# A helical minibinder against a fungal Roadblock/LAMTOR2 domain

The binder covered a helical stretch of a Roadblock/LAMTOR2 domain-containing protein from Polyporaceae, along with the loops beside it. This surface had a largely nonpolar middle of valine, leucine, isoleucine and glycine, bordered by charged and polar side chains. All structures and binding outcomes described here came from computation, and none was measured in an experiment.

Target sequence: MLNLANLRTLLSRVLDPPTLHTVALFTPEGELVCCVSEPDKPKDLVRVIVGLSTEIWQETREQGAGRVDSQLGRLLVLPVEGQKKYDDDDPVFLLTLNSETSVPWDELEIKGRKLAEYLEKPAAQLTATSPTLTPPNCTPRGDRGAR

Starting binder, 81 residues: SREAFEAFLRIFDLRRSGDGDYEELKRLMRRIAEEFGGELLEAYERVERDPRNFRKYLRRFLRALASSPEFMKELREYLRQ

Co-folded model of the target and the binder:
């Protein structure tokens, strides 16, 4: 059974500070599910990483992976497939590894593909149960005082 | 500046939510392009001339910003506040 804490622990196993410094799991629409990063990275940097990764995936989806060197360093974007009977569906999630360019592509791909495979069963479980993302500061209040 | 970096982040938020309309996304692109000038301003002007390829030009614009050492250095400094 996978919860958020276990998910963060799983992603943390792939980190290799200081060079492989960020791992993020998000939907193809760009909704963050979980991320782990080296403490010295700005927390809001993940917003840029996720946003760019969804753009990279849209250009490289037919190739099965996104591989980009940029001013953010090296970005490997991989699909996380659930247990599906139909192969032409979009992936359930995307996984991005962000590293310095000193990390070889082979190392990134080995680590990323292993993690993506390990996530396939939990991803199927997450999509089978509707995720309940409630706004943290919102409690609906009925106000029917208008006349 | 702050406004340019907030515009950059706002583009991703609008794309994620599906709420972004063409005119709002163009306005955000223009704000960034006016600050950084040069090739970014010319790239924005292509959007005005050829709106049928807006999605393609938006992707190119975002990728160009992410490849810009000047823009990304300043963005990282802004995010560290």
């Amino acid at each position: 059974m996978l919860n958020l804490a276990n998910l963060r622990t799983l992603l943390s196993r792939v980190l290799d500070p200081p060079t492989l410094h960020t791992v993020a799991l998000f939907t193809p629409e760009g909704e963050l599910v979980c991320c782990v990063s080296e403490p010295d990275k700005p927390k809001d940097l993940v917003r840029v990483i996720v946003g760019l990764s969804t753009e990279i995936w849209q250009e490289t989806r037919e190739q099965g992976a996104g591989r980009v060197d940029s001013q953010l360093g090296r970005l490997l974007v991989l699909p996380v497939e659930g247990q599906k009977k139909y192969d032409d569906d979009d992936p359930v999630f995307l996984l991005t590894l962000n590293s310095e360019t000193s990390v070889p592509w082979d190392e990134l791909e080995i680590k990323g593909r292993k993690l993506a495979e390990y996530l396939e069963k939990p991803a199927a479980q997450l999509t089978a149960t509707s995720p309940t993302l409630t706004p943290p500061n919102c409690t609906p209040r009925g106000d029917r005082g208008a006349r | 500046s702050r406004e340019a970096f907030e515009a950059f982040l706002r583009i991703f938020d609008l794309r994620r939510s599906g709420d972004g309309d063409y005119e709002e996304l163009k306005r955000l692109m223009r704000r960034i392009a006016e600050e950084f000038g040069g090739e970014l301003l010319e790239a924005y002007e292509r959007v005005e001339r050829d709106p049928r390829n807006f999605r393609k030009y938006l992707r190119r614009f975002l990728r160009a910003l992410a490849s810009s050492p000047e823009f990304m250095k300043e963005l990282r400094e802004y995010l560290r506040q």

The binder's first helix lay across target R47, V48, G51 and L52. Its fourth helix ran past target E55, I56, Q58 and E59, while its fifth reached from the target loop bearing Q71 and L72 to target P42, D44 and L45. A script chose the changes, and each variant was built on the current lead and compared with it.

## Helices 4 and 5 beside the target's Q71 loop

The first change was P69→K, at the start of binder helix 5, where the proline rested against target Q71. The modelled interface improved greatly, and this variant became the current lead. The lysine touched the same glutamine, while some way off binder R16 gained a salt bridge to target E31. The local contacts did not explain so large an effect. Possibly, removing the rigid proline let the junction of helices 4 and 5 settle more comfortably against the loop.

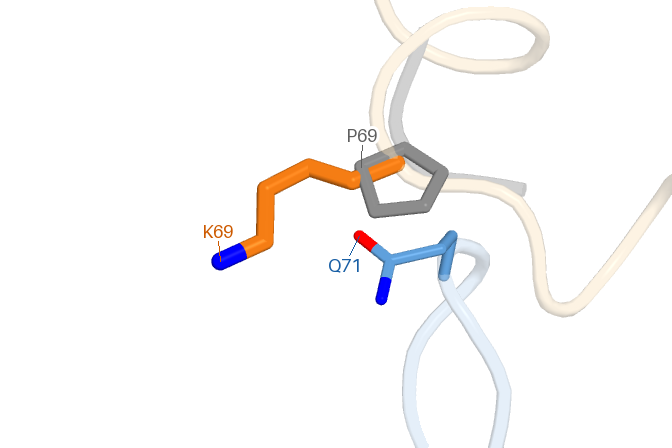
P69→K beside target Q71, with the old side chain in gray, the new one in orange and target residues in blue. Dashes in these pictures mark polar contacts in a single prediction; the text counts only contacts that most of the models share.

Next came R63→L in helix 4. In the current lead, this arginine formed a salt bridge with target E59 and leaned on target V68. The leucine variant came out ahead in the prediction and was carried forward. L63 only grazed target L52 and I56, and binder L75 came into contact with target V48. A compact nonpolar side chain probably suited this hydrophobic edge better than a long charged one, enough to outweigh the lost salt bridge.

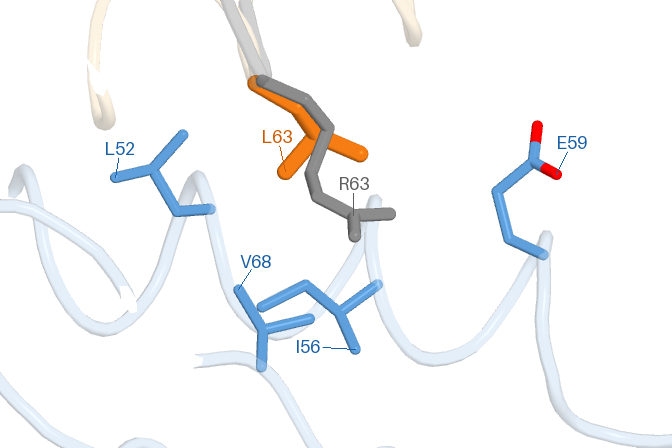
R63→L with target L52, I56, E59 and V68.

A66→S and K69→Y were then made together. Binder A66 sat against target L52 and shared a backbone-to-backbone hydrogen bond with target Q71, which binder K69 also touched. The pair was predicted to be neutral and was not kept. Serine preserved both interactions of the alanine, and tyrosine lay against Q71 as lysine had. Unless the two effects cancelled, position 66 could accept another small residue and position 69 did not require a positive charge.

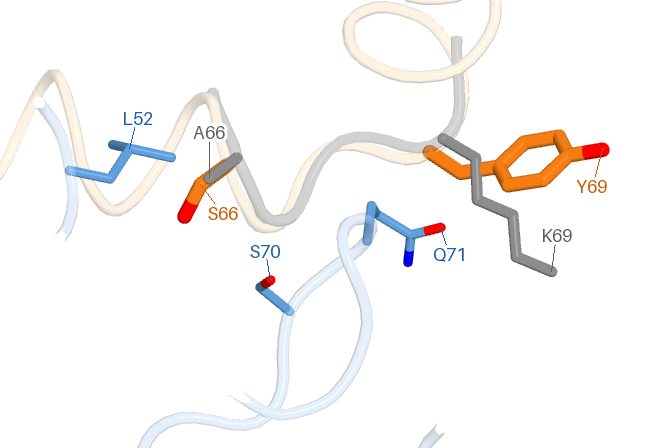
A66→S and K69→Y with target L52, S70 and Q71.

## Helix 1 and the middle of the site

Another variant combined R15→A with E35→R. Binder R15 formed a salt bridge with target E55, whereas binder E35, in helix 2, had no steady contact with the target. The predicted effect was strongly negative, and the binder could no longer be placed with confidence. Losing the partner for E55 was the most direct explanation, but the charge reversal at position 35 could also have disturbed the binder's own fold, and the two were never separated.

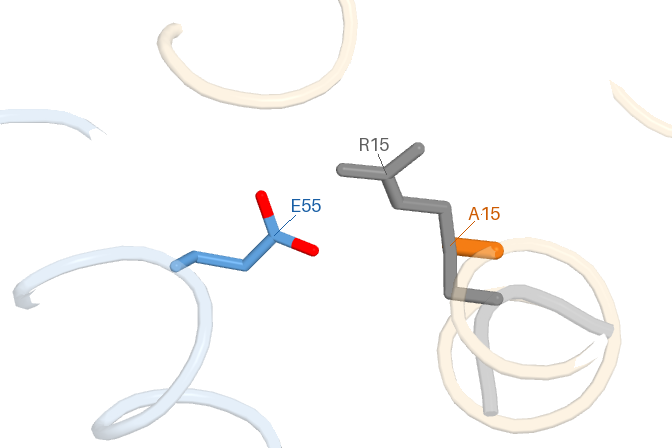
R15→A with target E55.

F12→H was paired with S67→Q. The ring of binder F12 lay over target G51 and L52, and binder S67 just brushed target Q71. This variant fell far behind in the prediction. Histidine still covered G51 and L52, and glutamine reached target S70, but binder R59 lost its salt bridge to target E55 and binder L75 left target V48. Glycine, having no side chain, leaves a flat spot on a helix that suits a nonpolar ring. The smaller, more polar histidine may have covered it poorly, although Q67 could have shared the blame.

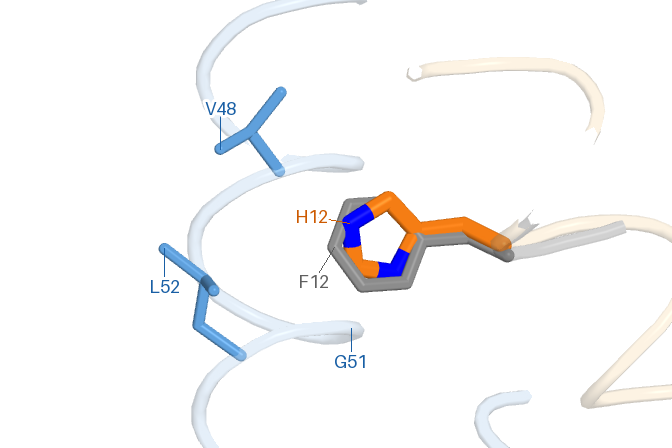
F12→H with target V48, G51 and L52.

The changes L62→I and K69→E followed, replacing a binder leucine that lay against target E55 and the lysine beside target Q71. The modelled interface deteriorated sharply. Both new residues kept their predecessors' partners, yet binder F12 lost its contact with target L52. Isoleucine branches close to the backbone and may have shifted the packing of helix 4 against helix 1. Alternatively, glutamate may have been unwelcome near a surface that already carried several acidic groups. Neither change was tested alone.

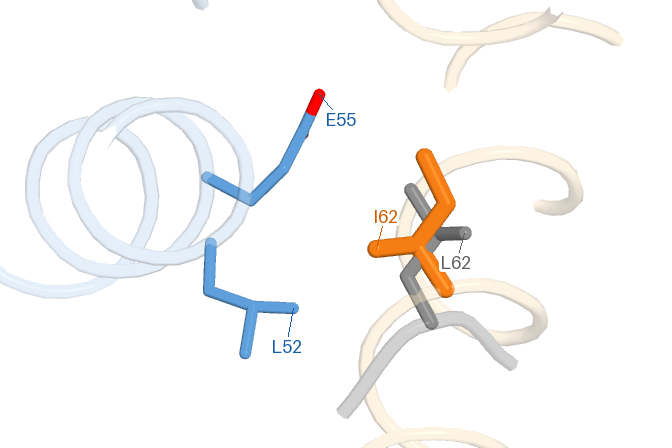
L62→I with target L52 and E55.

F12→Y, made on its own, added a single hydroxyl to the binder ring covering target G51 and L52. It was predicted to be highly deleterious, leaving no reliable model of the complex. The likely reason was that the hydroxyl had neither room nor a hydrogen-bonding partner in this snug, nonpolar spot. That reading also fitted the histidine variant, since both put a polar group on the ring.

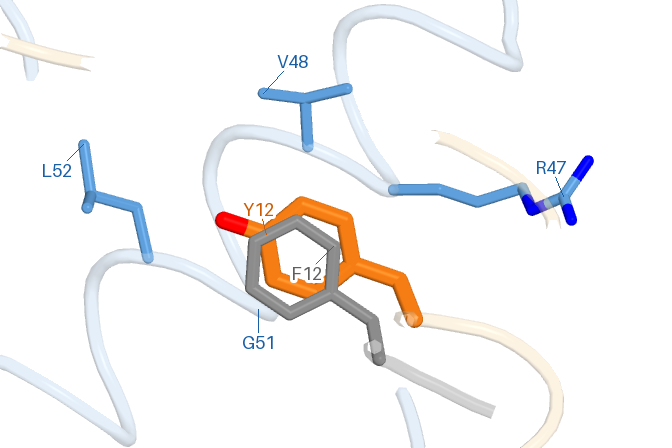
F12→Y with target R47, V48, G51 and L52.

Further along helix 1, S17→Y replaced a serine that made no lasting contact with the target. The variant underperformed in silico. Tyrosine found no steady partner either, and binder L75 lost its contact with target V48. The contacts offered no clear cause, though a bulky ring at the end of the helix might have perturbed the binder's own structure.

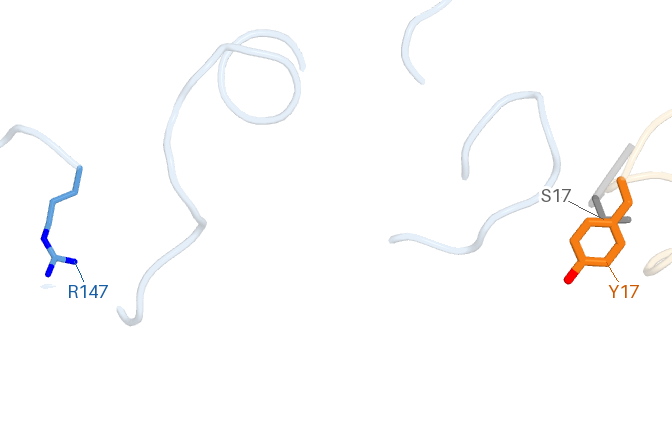
S17→Y with target R147.

F12→Y then appeared again, this time with A66→Q. Both original binder residues touched target L52, with F12 also covering G51 and A66 hydrogen-bonding to the Q71 backbone. The predicted effect was again strongly negative, and the binder had no well-defined position on the target. Because tyrosine alone had already done as much, the result showed only that glutamine at position 66 did not rescue it.

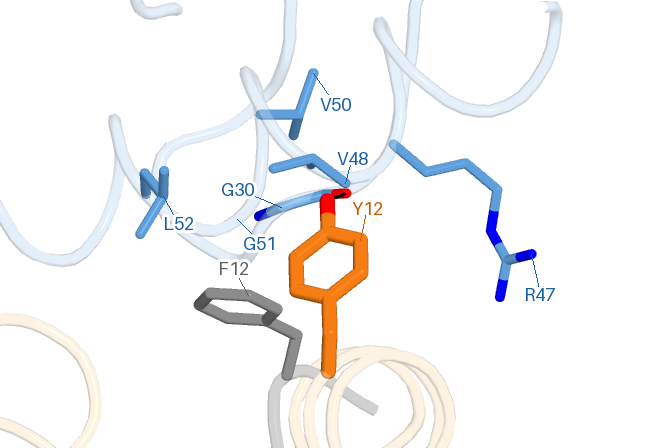
F12→Y with target G30, R47, V48, V50, G51 and L52.

## The flanks of the interface

One variant introduced aromatic rings through L62→F and R76→F. Binder L62 lay against target E55, and binder R76 donated a hydrogen bond to the backbone of target Q71. It came out far behind the current lead in the prediction. F62 stayed against E55 and F76 settled on target L45 and L72, but the hydrogen bond from position 76 was gone, as was the salt bridge between binder R59 and target E55. The new nonpolar contacts apparently did not make up for the lost polar ones or for possible crowding at position 62. Which change cost more remained unresolved.

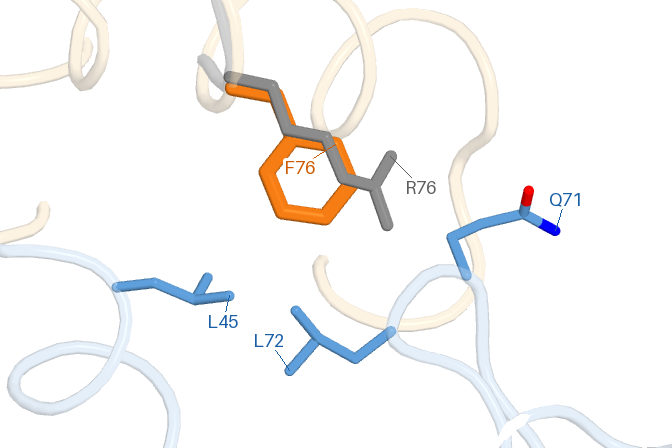
R76→F with target L45, Q71 and L72.

R10→Q removed a charge from a position in binder helix 1 that had no consistent target partner. The prediction was essentially unchanged, and the current lead stayed in place. Glutamine made no steady contact either. The salt bridge between binder R16 and target E31 disappeared without evident cost, which suggested that it was peripheral and probably not the main source of the earlier gain from P69→K.

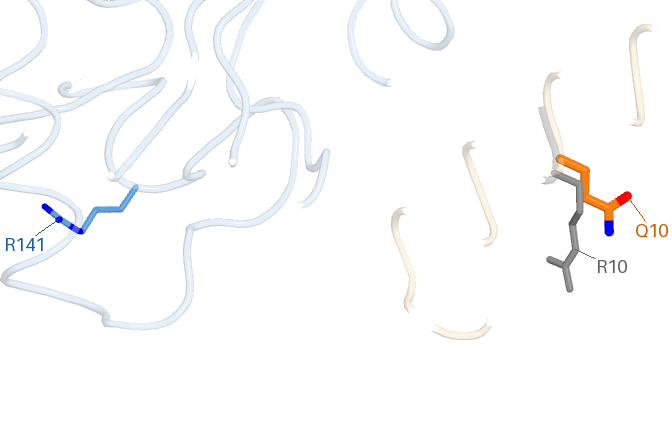
R10→Q with target R141.

A66→I enlarged the small binder residue that touched target L52 and bonded to the Q71 backbone. The change was predicted to be deleterious. Isoleucine kept both interactions and added contacts with target S70 and L72. Elsewhere, however, binder R59 lost its salt bridge to target E55, binder L62 parted from the same glutamate, and binder L75 left target V48. The branched side chain seemed to act as a wedge, gaining local contacts while prying helix 4 away from its other partners.

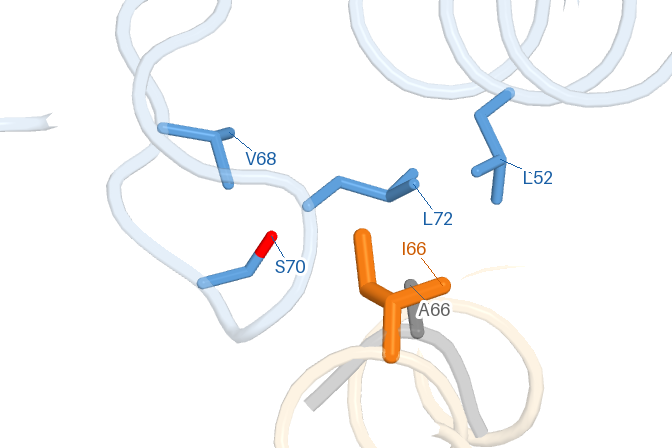
A66→I with target L52, V68, S70 and L72.

K69→R exchanged one long basic side chain for another where the binder met target Q71. The modelled interface neither improved nor deteriorated, so lysine was retained. Arginine lay against Q71 too, while on target V48 a contact from binder F12 appeared and the one from binder L75 vanished. Together with the tyrosine variant, this suggested that the benefit at position 69 owed more to replacing proline than to anything unique to lysine.

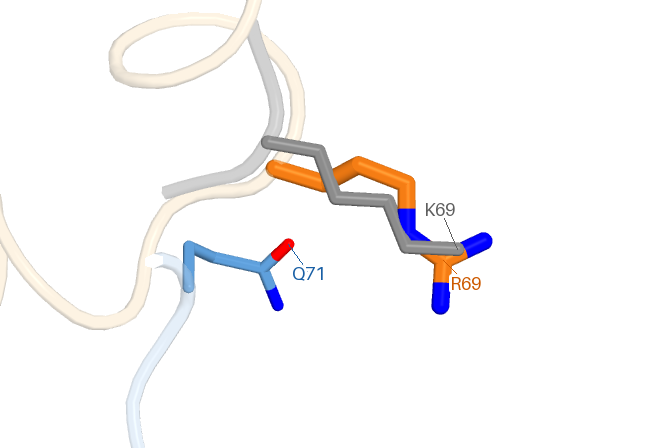
K69→R with target Q71.

## The two ends of the target helix

L9→F and S67→E were introduced together. Both original residues made only glancing contacts, binder L9 with target R47 and V48, and binder S67 with target Q71. This variant outperformed the current lead in silico and took its place. F9 now lay properly against R47 and V48, whereas E67 still only skimmed Q71. The larger ring, which could cover both the valine and the aliphatic part of the arginine, was a plausible source of the gain. Glutamate might also have helped by stabilizing helix 4, so the credit belonged to the pair.

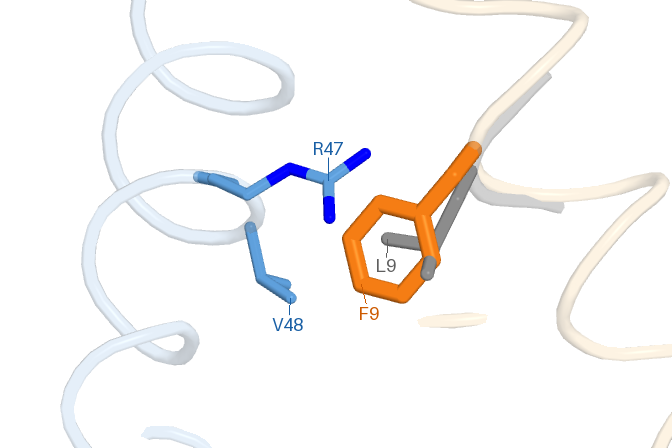
L9→F with target R47 and V48.

In binder helix 5, L79→E replaced a leucine nestled against target P42, D44 and L45. The predicted effect was negative and large, with no dependable binding geometry remaining. Glutamate would have brought a negative charge up against D44 while withdrawing nonpolar cover from P42 and L45. Repulsion and the cost of burying a charge probably both contributed.

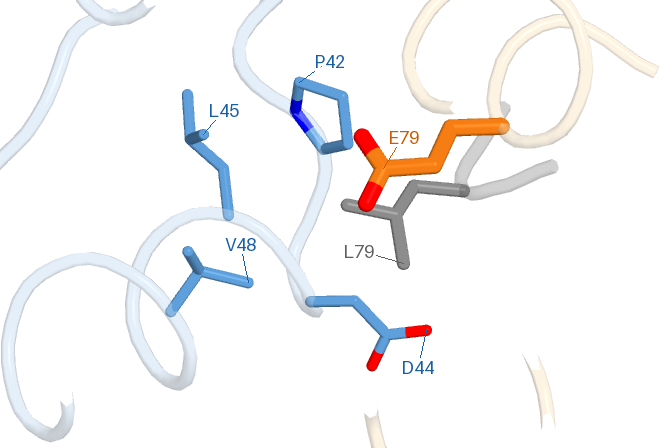
L79→E with target P42, D44, L45 and V48.

L79→M put a different side chain in place of that same leucine on target P42, D44 and L45. It was predicted to be neutral and was not adopted. Methionine kept all those partners, although binder L75 slipped off target V48. Set beside the glutamate result, this implied that the patch needed a nonpolar residue of roughly leucine's size but was forgiving about its shape.

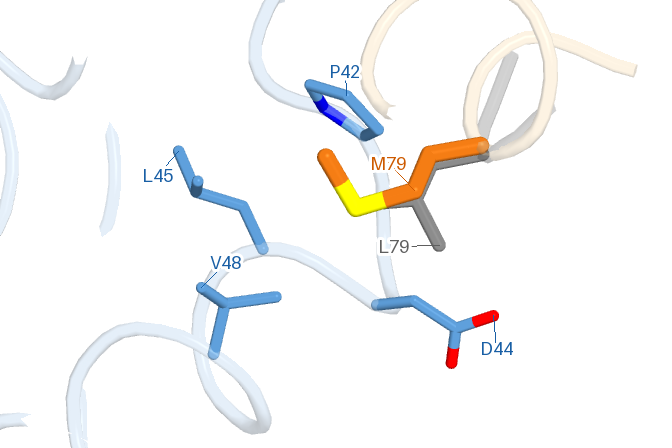
L79→M with target P42, D44, L45 and V48.

A66→R placed a long, charged residue where the binder's alanine met target L52 and the Q71 backbone. The variant underperformed badly in silico. Arginine touched target L52, I56 and V68 and formed a salt bridge with target E59, but the backbone hydrogen bond to Q71 was lost. Binder F12 also came off target L52, and binder R59 stopped packing against target E55 and Q58. As with isoleucine, extra bulk at this point of close approach appeared to displace more useful interactions than it created.

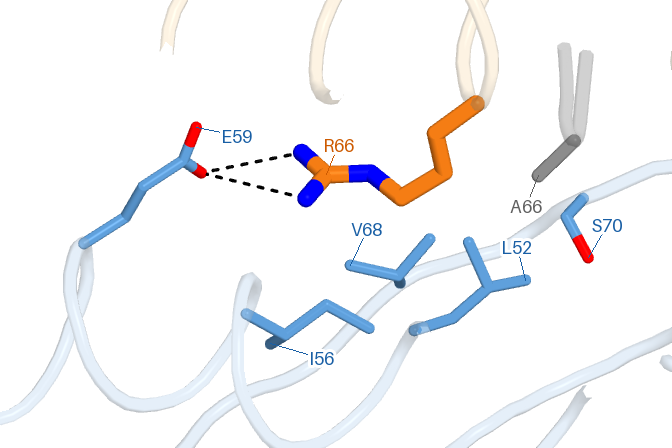
A66→R with target L52, I56, E59, V68 and S70.

## What the target wants from a binder

The best design of the run carried P69→K, R63→L, L9→F and S67→E. It came out far ahead of the starting binder in the prediction, and its interface was modelled with confidence.

Final binder: SREAFEAFFRIFDLRRSGDGDYEELKRLMRRIAEEFGGELLEAYERVERDPRNFRKYLRRFLLALAESKEFMKELREYLRQ

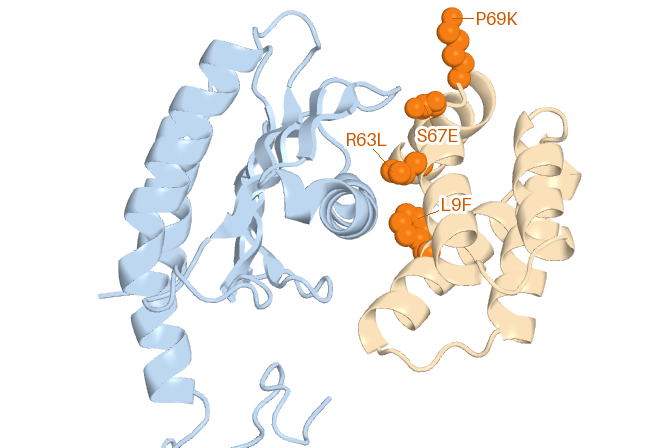
The whole final complex, with the target in pale blue, the binder in pale orange and the side chains that differ from the start as orange spheres.

The predictions favored a close-fitting nonpolar center. Phenylalanine at binder position 12 covered target G51 and L52, flanked by F8 on target V48 and by F9, which arrived together with E67, on target R47 and V48. Leucine was preferred to arginine at binder position 63, beside target I56, and either leucine or methionine served at position 79, on target P42, D44 and L45.

At the target's Q71 loop, the models favored a small residue at binder position 66, alanine or perhaps serine, with its backbone hydrogen bond intact. Position 69 did much better with lysine than with proline, and arginine and apparently tyrosine served equally well. Binder R15, R59 and L62 around target E55, and binder R76 at the Q71 backbone, also looked worth keeping, though R59 was never changed and the others were changed only in pairs.

The predictions argued against polar rings at binder position 12, bulky residues at 66, an acidic group at 79 and tyrosine at 17. Added contacts at one position were no guarantee of better predicted binding, especially when they loosened the binder's hold on target L52 and E55.